Designing a nanobody against an Acidobacteriota DUF4440 protein

The site on this DUF4440 domain-containing protein, from an Acidobacteriota bacterium, posed a problem of mixed chemistry. Aromatic and aliphatic side chains lay beside acidic residues and polar loops, so a binder had to cover nonpolar surface without stranding groups that need hydrogen bonds. All structures and outcomes here were computed, and none was measured in an assay.

Target: MVESSEEDAKQKTGWGKAAKVSLGVLGGLSLLMGYISAAGMKESEIEADARRPVDDFFSALNARDLERGRRTLHYPHIQIAGSDVSILQDPESFQIDFQALAGEGWTYSTLDSCTMRQFCEDKVHFELQFSMHQANDSRYATYQALWVVTCLDGVWGVQCRSIFPSGLRFS

Starting nanobody: QVQLQESGGGLVQPGGSLRLSCAASGSTFRYSNLGWYRQPPGKQREWVATILASGSTNYADSVKGRFAISRDNAKNTVYLQMNDLKPEDTAVYYCNAIIGLISSWGQGTQVTVSS

The two are predicted to dock like this:
């Protein structure tokens, strides 16, 4: 192992006492700033990557494109409404009947907010709100939700959609 | 898991009536929008009626004035009262529950209208 190389690098800076102190402070600040910049860039990249299947889900929904919607999800896919749990084992189990939605007056949905609350390299918890709209753009339902997005073999997808069965806000 | 089970289908003569029931398990029924759909022989599934969590109803033009959807939240049950039945109403009838883009379907019950 090359554990001694870091100690040698510190000794190789080799300056006098005052120079070592000044270099150490400036070196530490530079390393901290580099870490903060790299961490910020990685966080932003993770959020952008994890957002893609979420945005694609609503885009597919609004385009009535069931197959594209299925591809935004990971399987097994977990659905939670209140305390009711269902698991979709495969893409064919994910069904949205757009005539059913039209029967309730639905025309399109909006993703009103989507906030990354917790994350790591391969998993994001998004706190989100989405709304259901009629043809006259009237909002008739709003849901608060937690979506879990995971990266499996380099592919980000929505693994779990959890909603409150009744909104905390009227819509 | 949320389960939906239809019942009340059968054979009826034209002009007759049937009442379909759909019982739901789980805790989200009262928040769900509920619907009835049908699949005629050799055709795609089509929407029949919807009742929202608010109680508002909507119907396909082909059934308006003949069918009535209702719900009983205490029994976790949605109903479809079908009157003045016609041969073209022959289909497998399915119930559906939707909440927040989460959808559940029943297994279906056969309705046959024949003279």
């Amino acid at each position: 192992m090359v554990e001694s190389s870091e100690e040698d690098a510190k000794q190789k800076t080799g300056w006098g006492k005052a120079a070592k102190v000044s270099l150490g402070v400036l070196g530490g600040l530079s390393l901290l700033m580099g870490y903060i910049s790299a961490a910020g860039m990685k966080e932003s990249e993770i959020e952008a990557d994890a957002r893609r299947p979420v945005d694609d889900f609503f885009s597919a929904l609004n385009a009535r494109d069931l197959e594209r919607g299925r591809r935004t999800l990971h399987y097994p896919h977990i659905q939670i409404a209140g305390s009711d749990v269902s698991i979709l084992q495969d893409p064919e189990s994910f069904q949205i009947d757009f005539q059913a939605l039209a029967g309730e007056g639905w025309t399109y949905s909006t993703l009103d907010s989507c906030t990354m609350r917790q994350f790591c390299e391969d998993k994001v918890h998004f706190e989100l709100q989405f709304s259901m709209h009629q043809a006259n753009d009237s909002r008739y339902a709003t849901y608060q939700a937690l979506w879990v997005v995971t990266c499996l073999d380099g592919v980000w997808g929505v693994q779990c959609r959890s909603i409150f069965p009744s909104g905390l806000r009227f819509s | 898991q949320v389960q939906l089970q239809e019942s009340g289908g059968g054979l009826v003569q034209p002009g007759g009536s049937l009442r379909l029931s759909c019982a739901a398990s789980g805790s989200t029924f009262r928040y769900s929008n509920l619907g009835w759909y049908r699949q005629p022989p050799g055709k795609q599934r089509e929407w029949v009626a919807t009742i929202l969590a608010s109680g508002s109803t909507n119907y396909a033009d082909s059934v308006k004035g003949r069918f009535a959807i209702s719900r009983d939240n205490a029994k976790n049950t949605v109903y479809l009262q079908m009157n003045d039945l016609k041969p073209e109403d022959t289909a497998v009838y399915y119930c559906n529950a939707i909440i927040g883009l989460i959808s559940s379907w029943g297994q279906g019950t056969q309705v046959t209208v024949s003279s």

Residues are numbered sequentially along each chain, not by an antibody scheme. Every swap was made in the binder's running best, initially the starting nanobody.

Step 1. Leu52Asp/Asn58His in CDR2, with Ile98Val in CDR3, left predicted binding about unchanged, and the starting design was retained. Positions 52 and 98 lost touch with target Glu104, while His58 only grazed target Gly103, as asparagine had. These contacts appeared to contribute little.

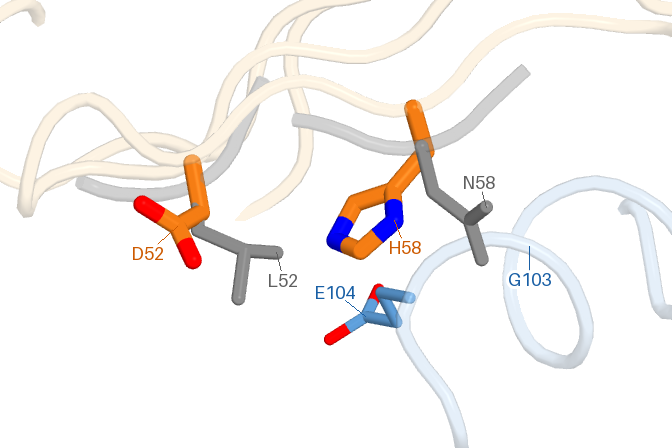
Leu52Asp/Asn58His near target Gly103 and Glu104, with old side chains gray, new ones orange and target residues blue. Throughout, dashed lines are the polar contacts of just the one model drawn; the text follows the consensus of the predictions, so the two can differ.

Step 2. Gly26Lys/Thr28Tyr/Thr50Gln, in CDR1 and CDR2, was predicted to be tolerated, without displacing the running best. Tyr28 gave up threonine's hydrogen bonds to target Asp84 and reached target Pro165. Lys26 leaned against target Asp84, and Gln50 bonded to the backbone of target Ala100, so gains may have offset losses.

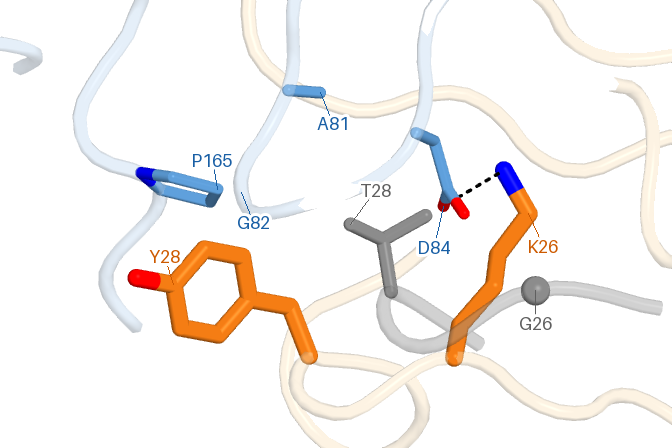
Thr28Tyr/Gly26Lys with target Ala81, Asp84 and Pro165.

Step 3. Leu101Phe in CDR3 improved the modelled interface and became the running best. Leucine had touched target Leu61, Phe130 and Met132. Phenylalanine kept these and added target Phe57, Phe58, Ile96, Leu101, Trp106 and Ser109. The ring probably filled this hydrophobic pocket more completely, outweighing a lost backbone hydrogen bond to target Arg161.

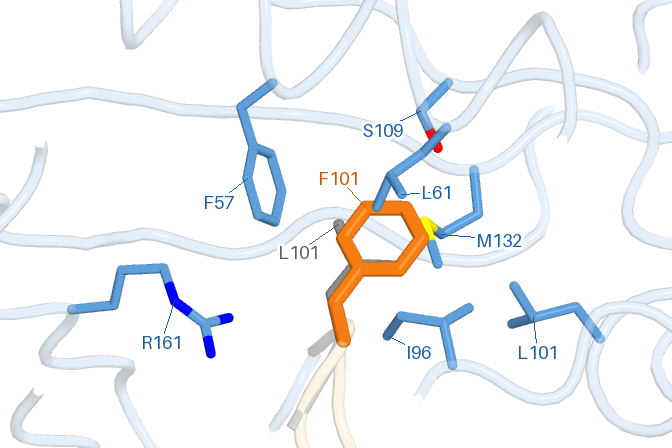
Leu101Phe among target Phe57, Leu61, Ile96 and Met132.

Step 4. Asn33Tyr in CDR1 was predicted to be severely damaging and was discarded. Tyrosine still touched target Glu104 but lacked asparagine's hydrogen bond to it. That loss alone need not explain so large an effect, and the ring may have been too bulky.

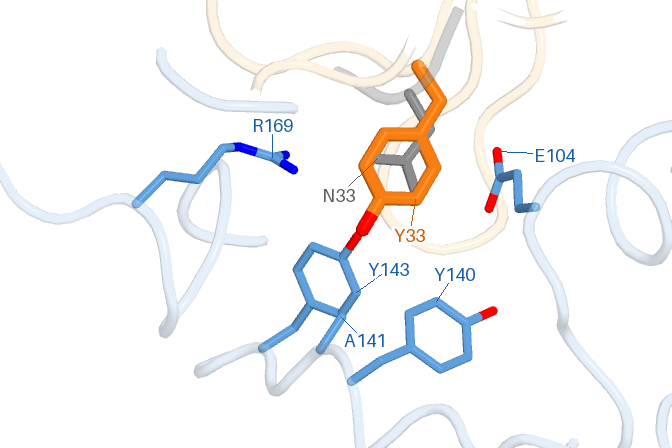
Asn33Tyr with target Glu104, Tyr140 and Tyr143.

Step 5. Asn33Asp/Leu52Phe/Ile98Phe, spanning all three CDRs, came out level in the prediction and was not kept. Asp33 traded the hydrogen bond to target Glu104 for a like-charge approach, perhaps offset by a salt bridge to target Arg169. Phe52 added target Gly103, and Phe98 exchanged target Ala100 for Ile96.

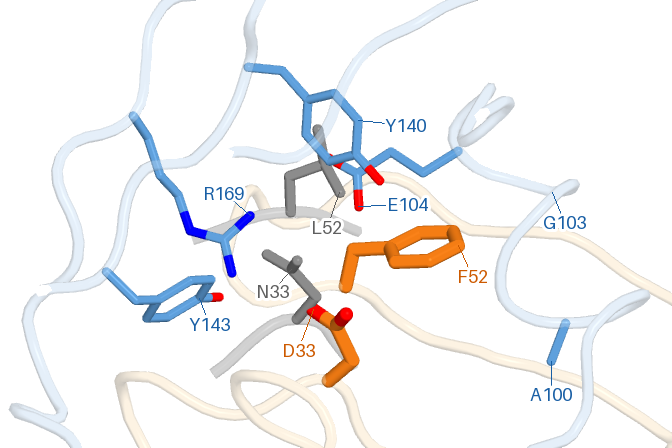
Leu52Phe/Asn33Asp with target Gly103, Glu104 and Arg169.

Step 6. With Ser27Gln/Thr28Asn/Tyr31Asp in CDR1, predicted binding was reduced, and the set was dropped. Gln27 lost serine's side-chain hydrogen bonds to target Ser83 and Asp84, although Asn28 added one to the backbone of target Ala81. Asp31 stayed against target Pro165 and Ser166, where a carboxylate may cover proline less well than a ring.

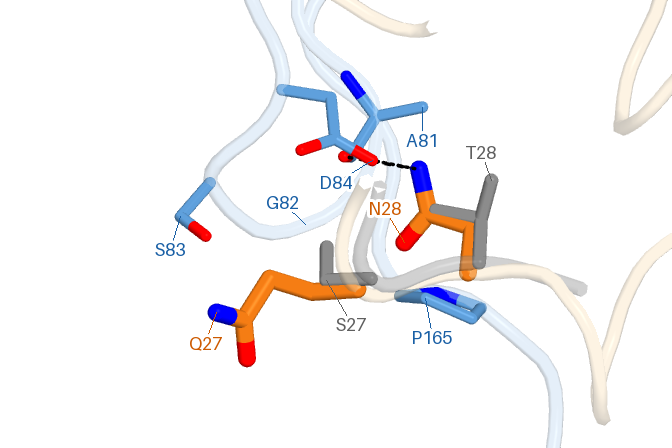
Thr28Asn/Ser27Gln with target Ala81, Ser83 and Asp84.

Step 7. Thr50Ala/Gly100Lys/Ile102Leu, in CDR2 and CDR3, came out far behind in the prediction and was discarded. No reliable binding arrangement emerged, so new contacts could not be read. Alanine removed a hydroxyl from a residue bonded to the backbone of target Gly103, and lysine put bulk and charge where glycine had skirted target Phe130 and Ile163. Either could have contributed.

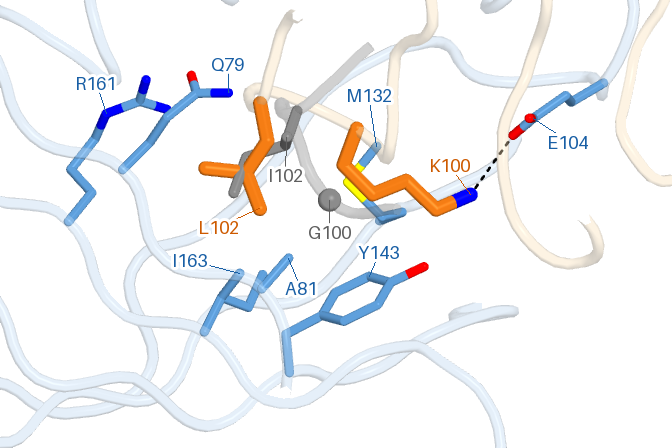
Ile102Leu/Gly100Lys with target Gln79, Met132 and Ile163.

Step 8. Under Ser27Asn/Tyr31Ser/Gly100Phe, in CDR1 and CDR3, the modelled interface deteriorated sharply, and the running best stood. Asn27 lost target Asp84, and Ser31 lost target Ser166. Phe100 reached target Phe130, Tyr143 and Phe164, among others, but binder Phe101 lost target Ile96, Trp106 and Ser109. The added ring may have unseated its neighbour.

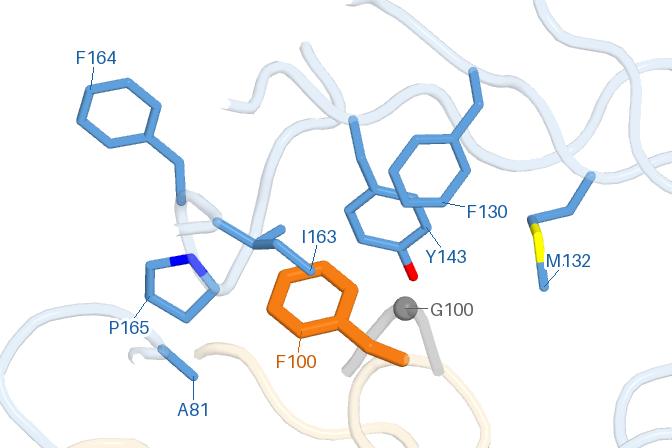
Gly100Phe with target Phe130, Tyr143 and Phe164.

Step 9. Arg30Ser/Asn58Gly/Ile98Phe, one swap in each CDR, made no clear difference to predicted binding and was not adopted. Position 30 had no lasting contact in either form, and Gly58 gave up only a faint touch on target Gly103. Phe98 again met target Ile96 and Leu101, apparently trading one nonpolar contact for another.

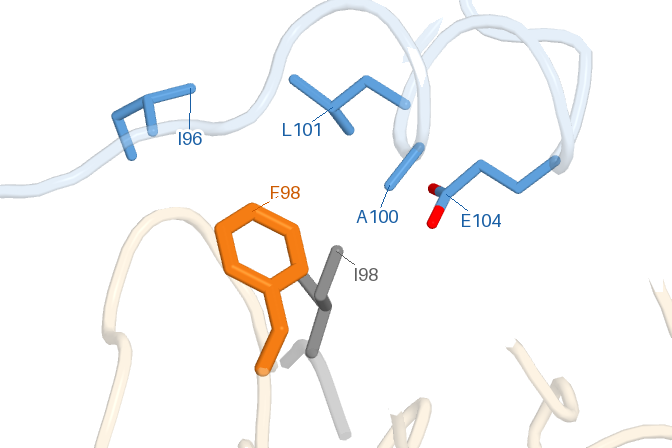
Ile98Phe with target Ile96, Ala100 and Leu101.

Step 10. Leu52Lys in CDR2 was predicted to be damaging and was dropped. Lysine kept leucine's contact with target Glu104 and added a hydrogen bond to its backbone, while binder Tyr31 lost target Ser166. These changes did not clearly explain the decline, though partly burying a positive charge may have been costly.

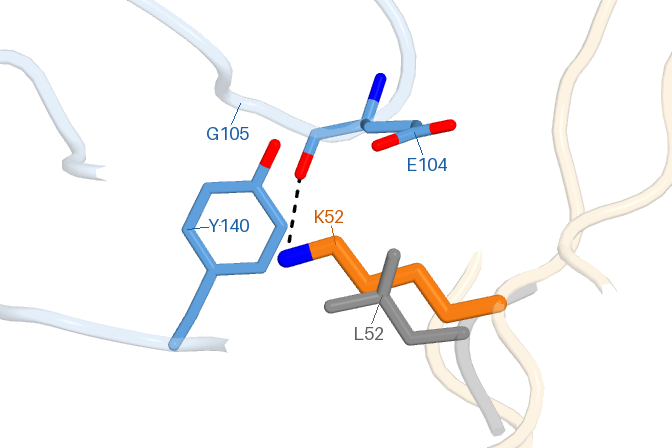
Leu52Lys with target Glu104, Gly105 and Tyr140.

Step 11. Ser27Tyr/Tyr31Arg/Asn33Lys in CDR1 greatly reduced predicted binding and was rejected. Tyr27 exchanged hydrogen bonds to target Ser83 and Asp84 for contact with target Gly82 and Pro165, and Arg31 lost target Ser166. Lys33 formed a salt bridge with target Glu104, but charge pairing did not rescue the set.

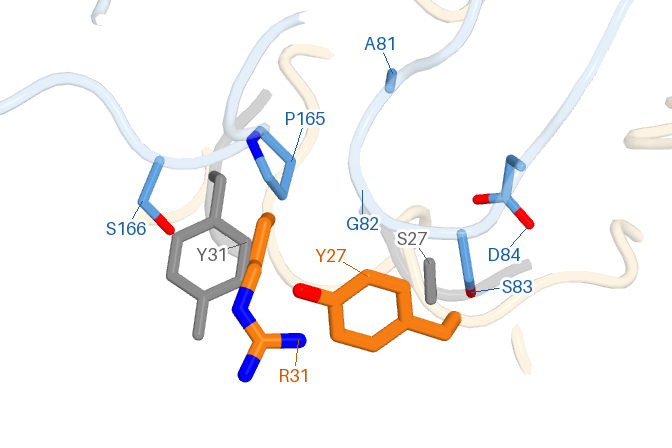
Ser27Tyr/Tyr31Arg with target Ser83, Asp84 and Pro165.

Step 12. Thr28Arg/Asn33Leu/Phe101Ile, in CDR1 and CDR3, fell far behind in the prediction and was not kept. The binder shifted, and positions 28 and 33 lost their hydrogen bonds to target Asp84 and Glu104, respectively. Ile101 retained only target Phe57, Leu61 and Ile96, suggesting an underfilled pocket, though its share of the loss was not isolated.

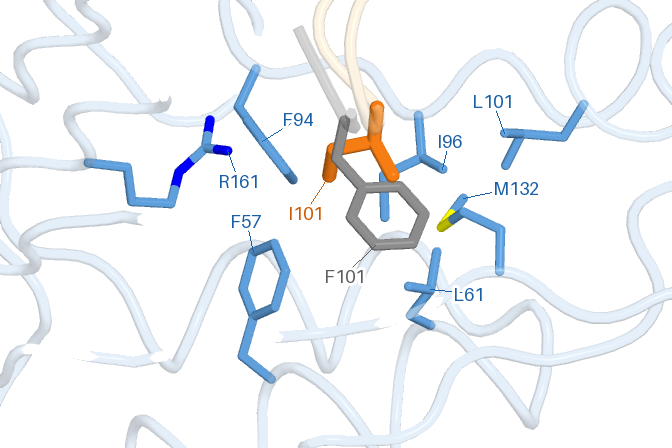
Phe101Ile with target Phe57, Leu61, Ile96 and Met132.

Step 13. The modelled interface deteriorated with Thr28Arg/Tyr31Phe/Ile99Met, in CDR1 and CDR3, so the running best remained. Arg28 left the target, binder Ser27 lost its bonds to target Ser83 and Asp84, and Phe31 lost target Ser166. Met99 added target Ala81, apparently too little to compensate for the loosened CDR1.

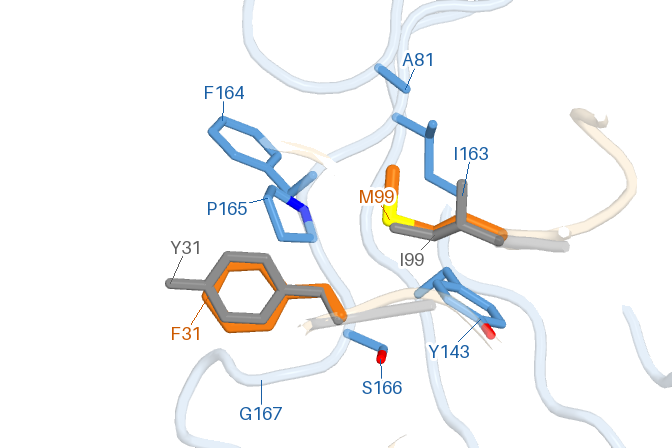
Ile99Met/Tyr31Phe with target Ala81, Tyr143 and Pro165.

Step 14. Ile99Asn in CDR3 came out behind in the prediction and was discarded. Isoleucine had rested against target Tyr143 and Pro165. Asparagine exchanged the former for target Ile163, and binder Ser27 lost a hydrogen bond to target Asp84. An amide probably suited this largely nonpolar patch less well.

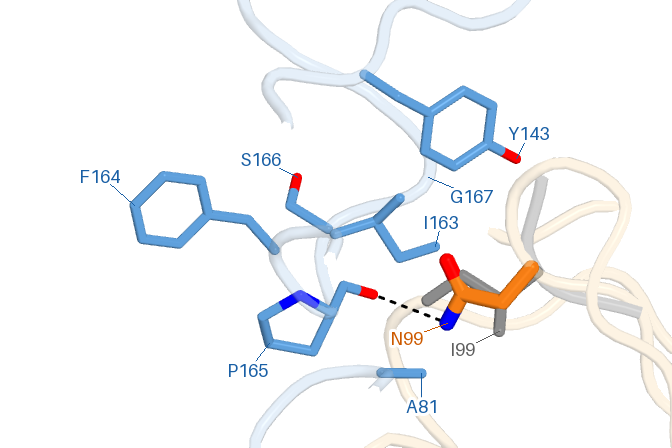
Ile99Asn with target Tyr143, Ile163 and Pro165.

Step 15. Thr50Asp/Leu52Glu/Ile102Pro, in CDR2 and CDR3, was predicted to be highly damaging and was dropped. The binder could not be placed with confidence. Possible causes were two new acids near target Glu104 and a proline constraining the loop where isoleucine had met target Gln79 and Ile163.

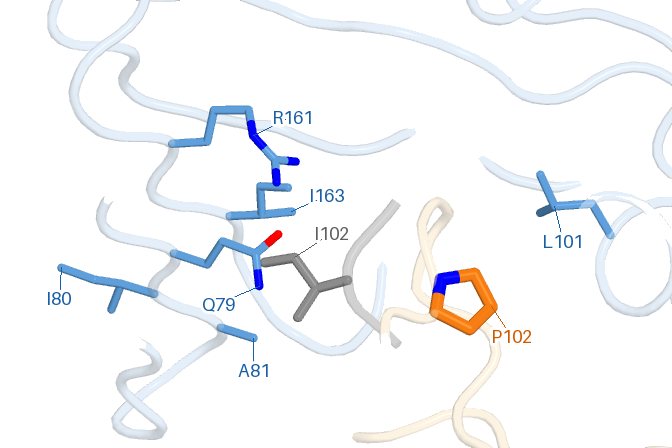
Ile102Pro with target Gln79, Arg161 and Ile163.

Step 16. Asn33Asp/Leu52Met/Ile98Phe, across the three CDRs, was predicted to be advantageous and became the running best. Asp33 sat near target Glu104 despite their like charges, Met52 kept leucine's contact with that glutamate, and Phe98 retained target Leu101 but not Ala100. Only position 52 differed from step 5, so methionine was favoured over phenylalanine in this combination. The contacts did not show why, though its flexibility may have helped.

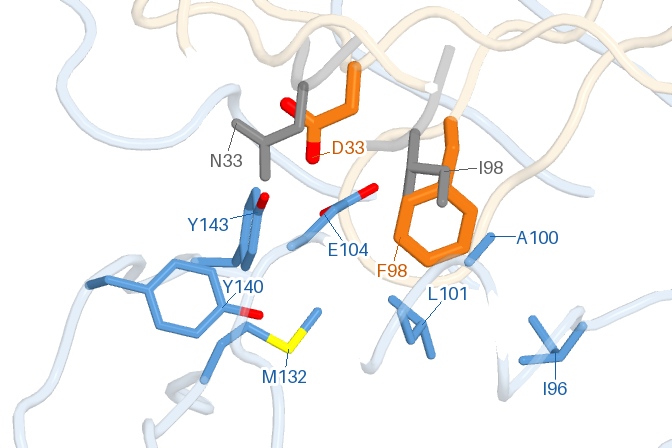
Ile98Phe/Asn33Asp with target Leu101, Glu104 and Tyr143.

Step 17. Asn58Leu in CDR2 reduced predicted binding and was not kept. Leucine touched target Gly103 and Glu104 but could not keep the hydrogen bond that asparagine now made to the backbone of target Gly103. Binder Tyr31 also lost target Leu168. In this pose, a nonpolar side chain may have suited the polar surroundings poorly.

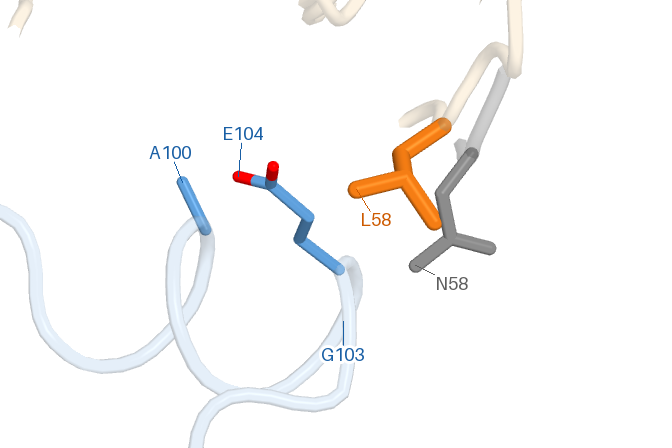
Asn58Leu with target Ala100, Gly103 and Glu104.

Step 18. Asn58Leu/Ile102Lys/Ser103Phe, in CDR2 and CDR3, came out ahead in the prediction and became the running best. The binder moved, bringing Leu58 against target Tyr140 and loosening Ser27 from target Asp84. Lys102 gave up isoleucine's contacts with target Gln79 and Ile163. Phe103 traded serine's bond to the backbone of target Gln95 for contact with target Asp97, Ala100 and Leu101. Since Asn58Leu alone had come out behind, the gain depended on one or both CDR3 swaps, perhaps through the new pose.

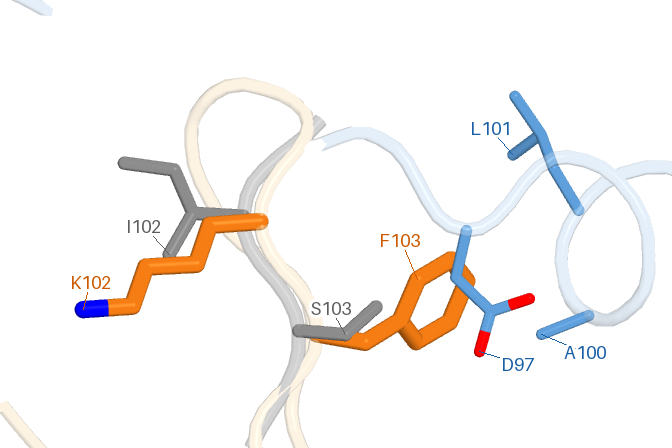
Ser103Phe/Ile102Lys with target Asp97, Ala100 and Leu101, the old binder laid onto the new pose.

The design from step 18 was the overall best, with a confidently modelled interface and predicted binding far above that of the start. It carried Asn33Asp/Leu52Met/Asn58Leu/Ile98Phe/Leu101Phe/Ile102Lys/Ser103Phe.

Final nanobody: QVQLQESGGGLVQPGGSLRLSCAASGSTFRYSDLGWYRQPPGKQREWVATIMASGSTLYADSVKGRFAISRDNAKNTVYLQMNDLKPEDTAVYYCNAFIGFKFSWGQGTQVTVSS

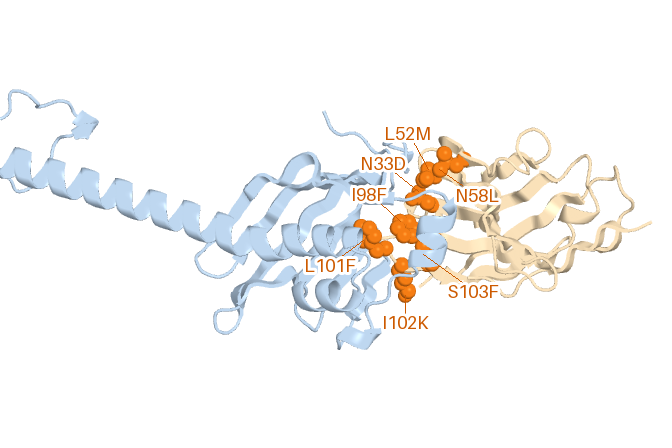
The whole final complex, with the target pale blue, the binder pale orange and side chains that differ from the start as orange spheres.

The predictions most clearly favoured an aromatic ring at binder position 101, in the pocket formed by target Phe57, Leu61, Ile96, Phe130 and Met132. The final design flanked it with Phe98 and Phe103 against target Leu101, nonpolar Ile99, and Gly100, whose backbone bonded to target Arg161. Binder Tyr31 covered the target loop around Pro165, while Met52 and Leu58 met target Tyr140. Small polar residues completed the interface, with binder Asp33 bonded to target Tyr143 and Ser166, and binder Thr50 to target Glu104.

The predictions disfavoured tyrosine at binder position 33, lysine at 52, asparagine at 99 and leucine at 58 without the accompanying CDR3 swaps. With less certainty, because the swaps came in groups, they also argued against other bulky residues at 33, enlarging Gly100, shrinking Phe101 and clustering acids in CDR2 near target Glu104.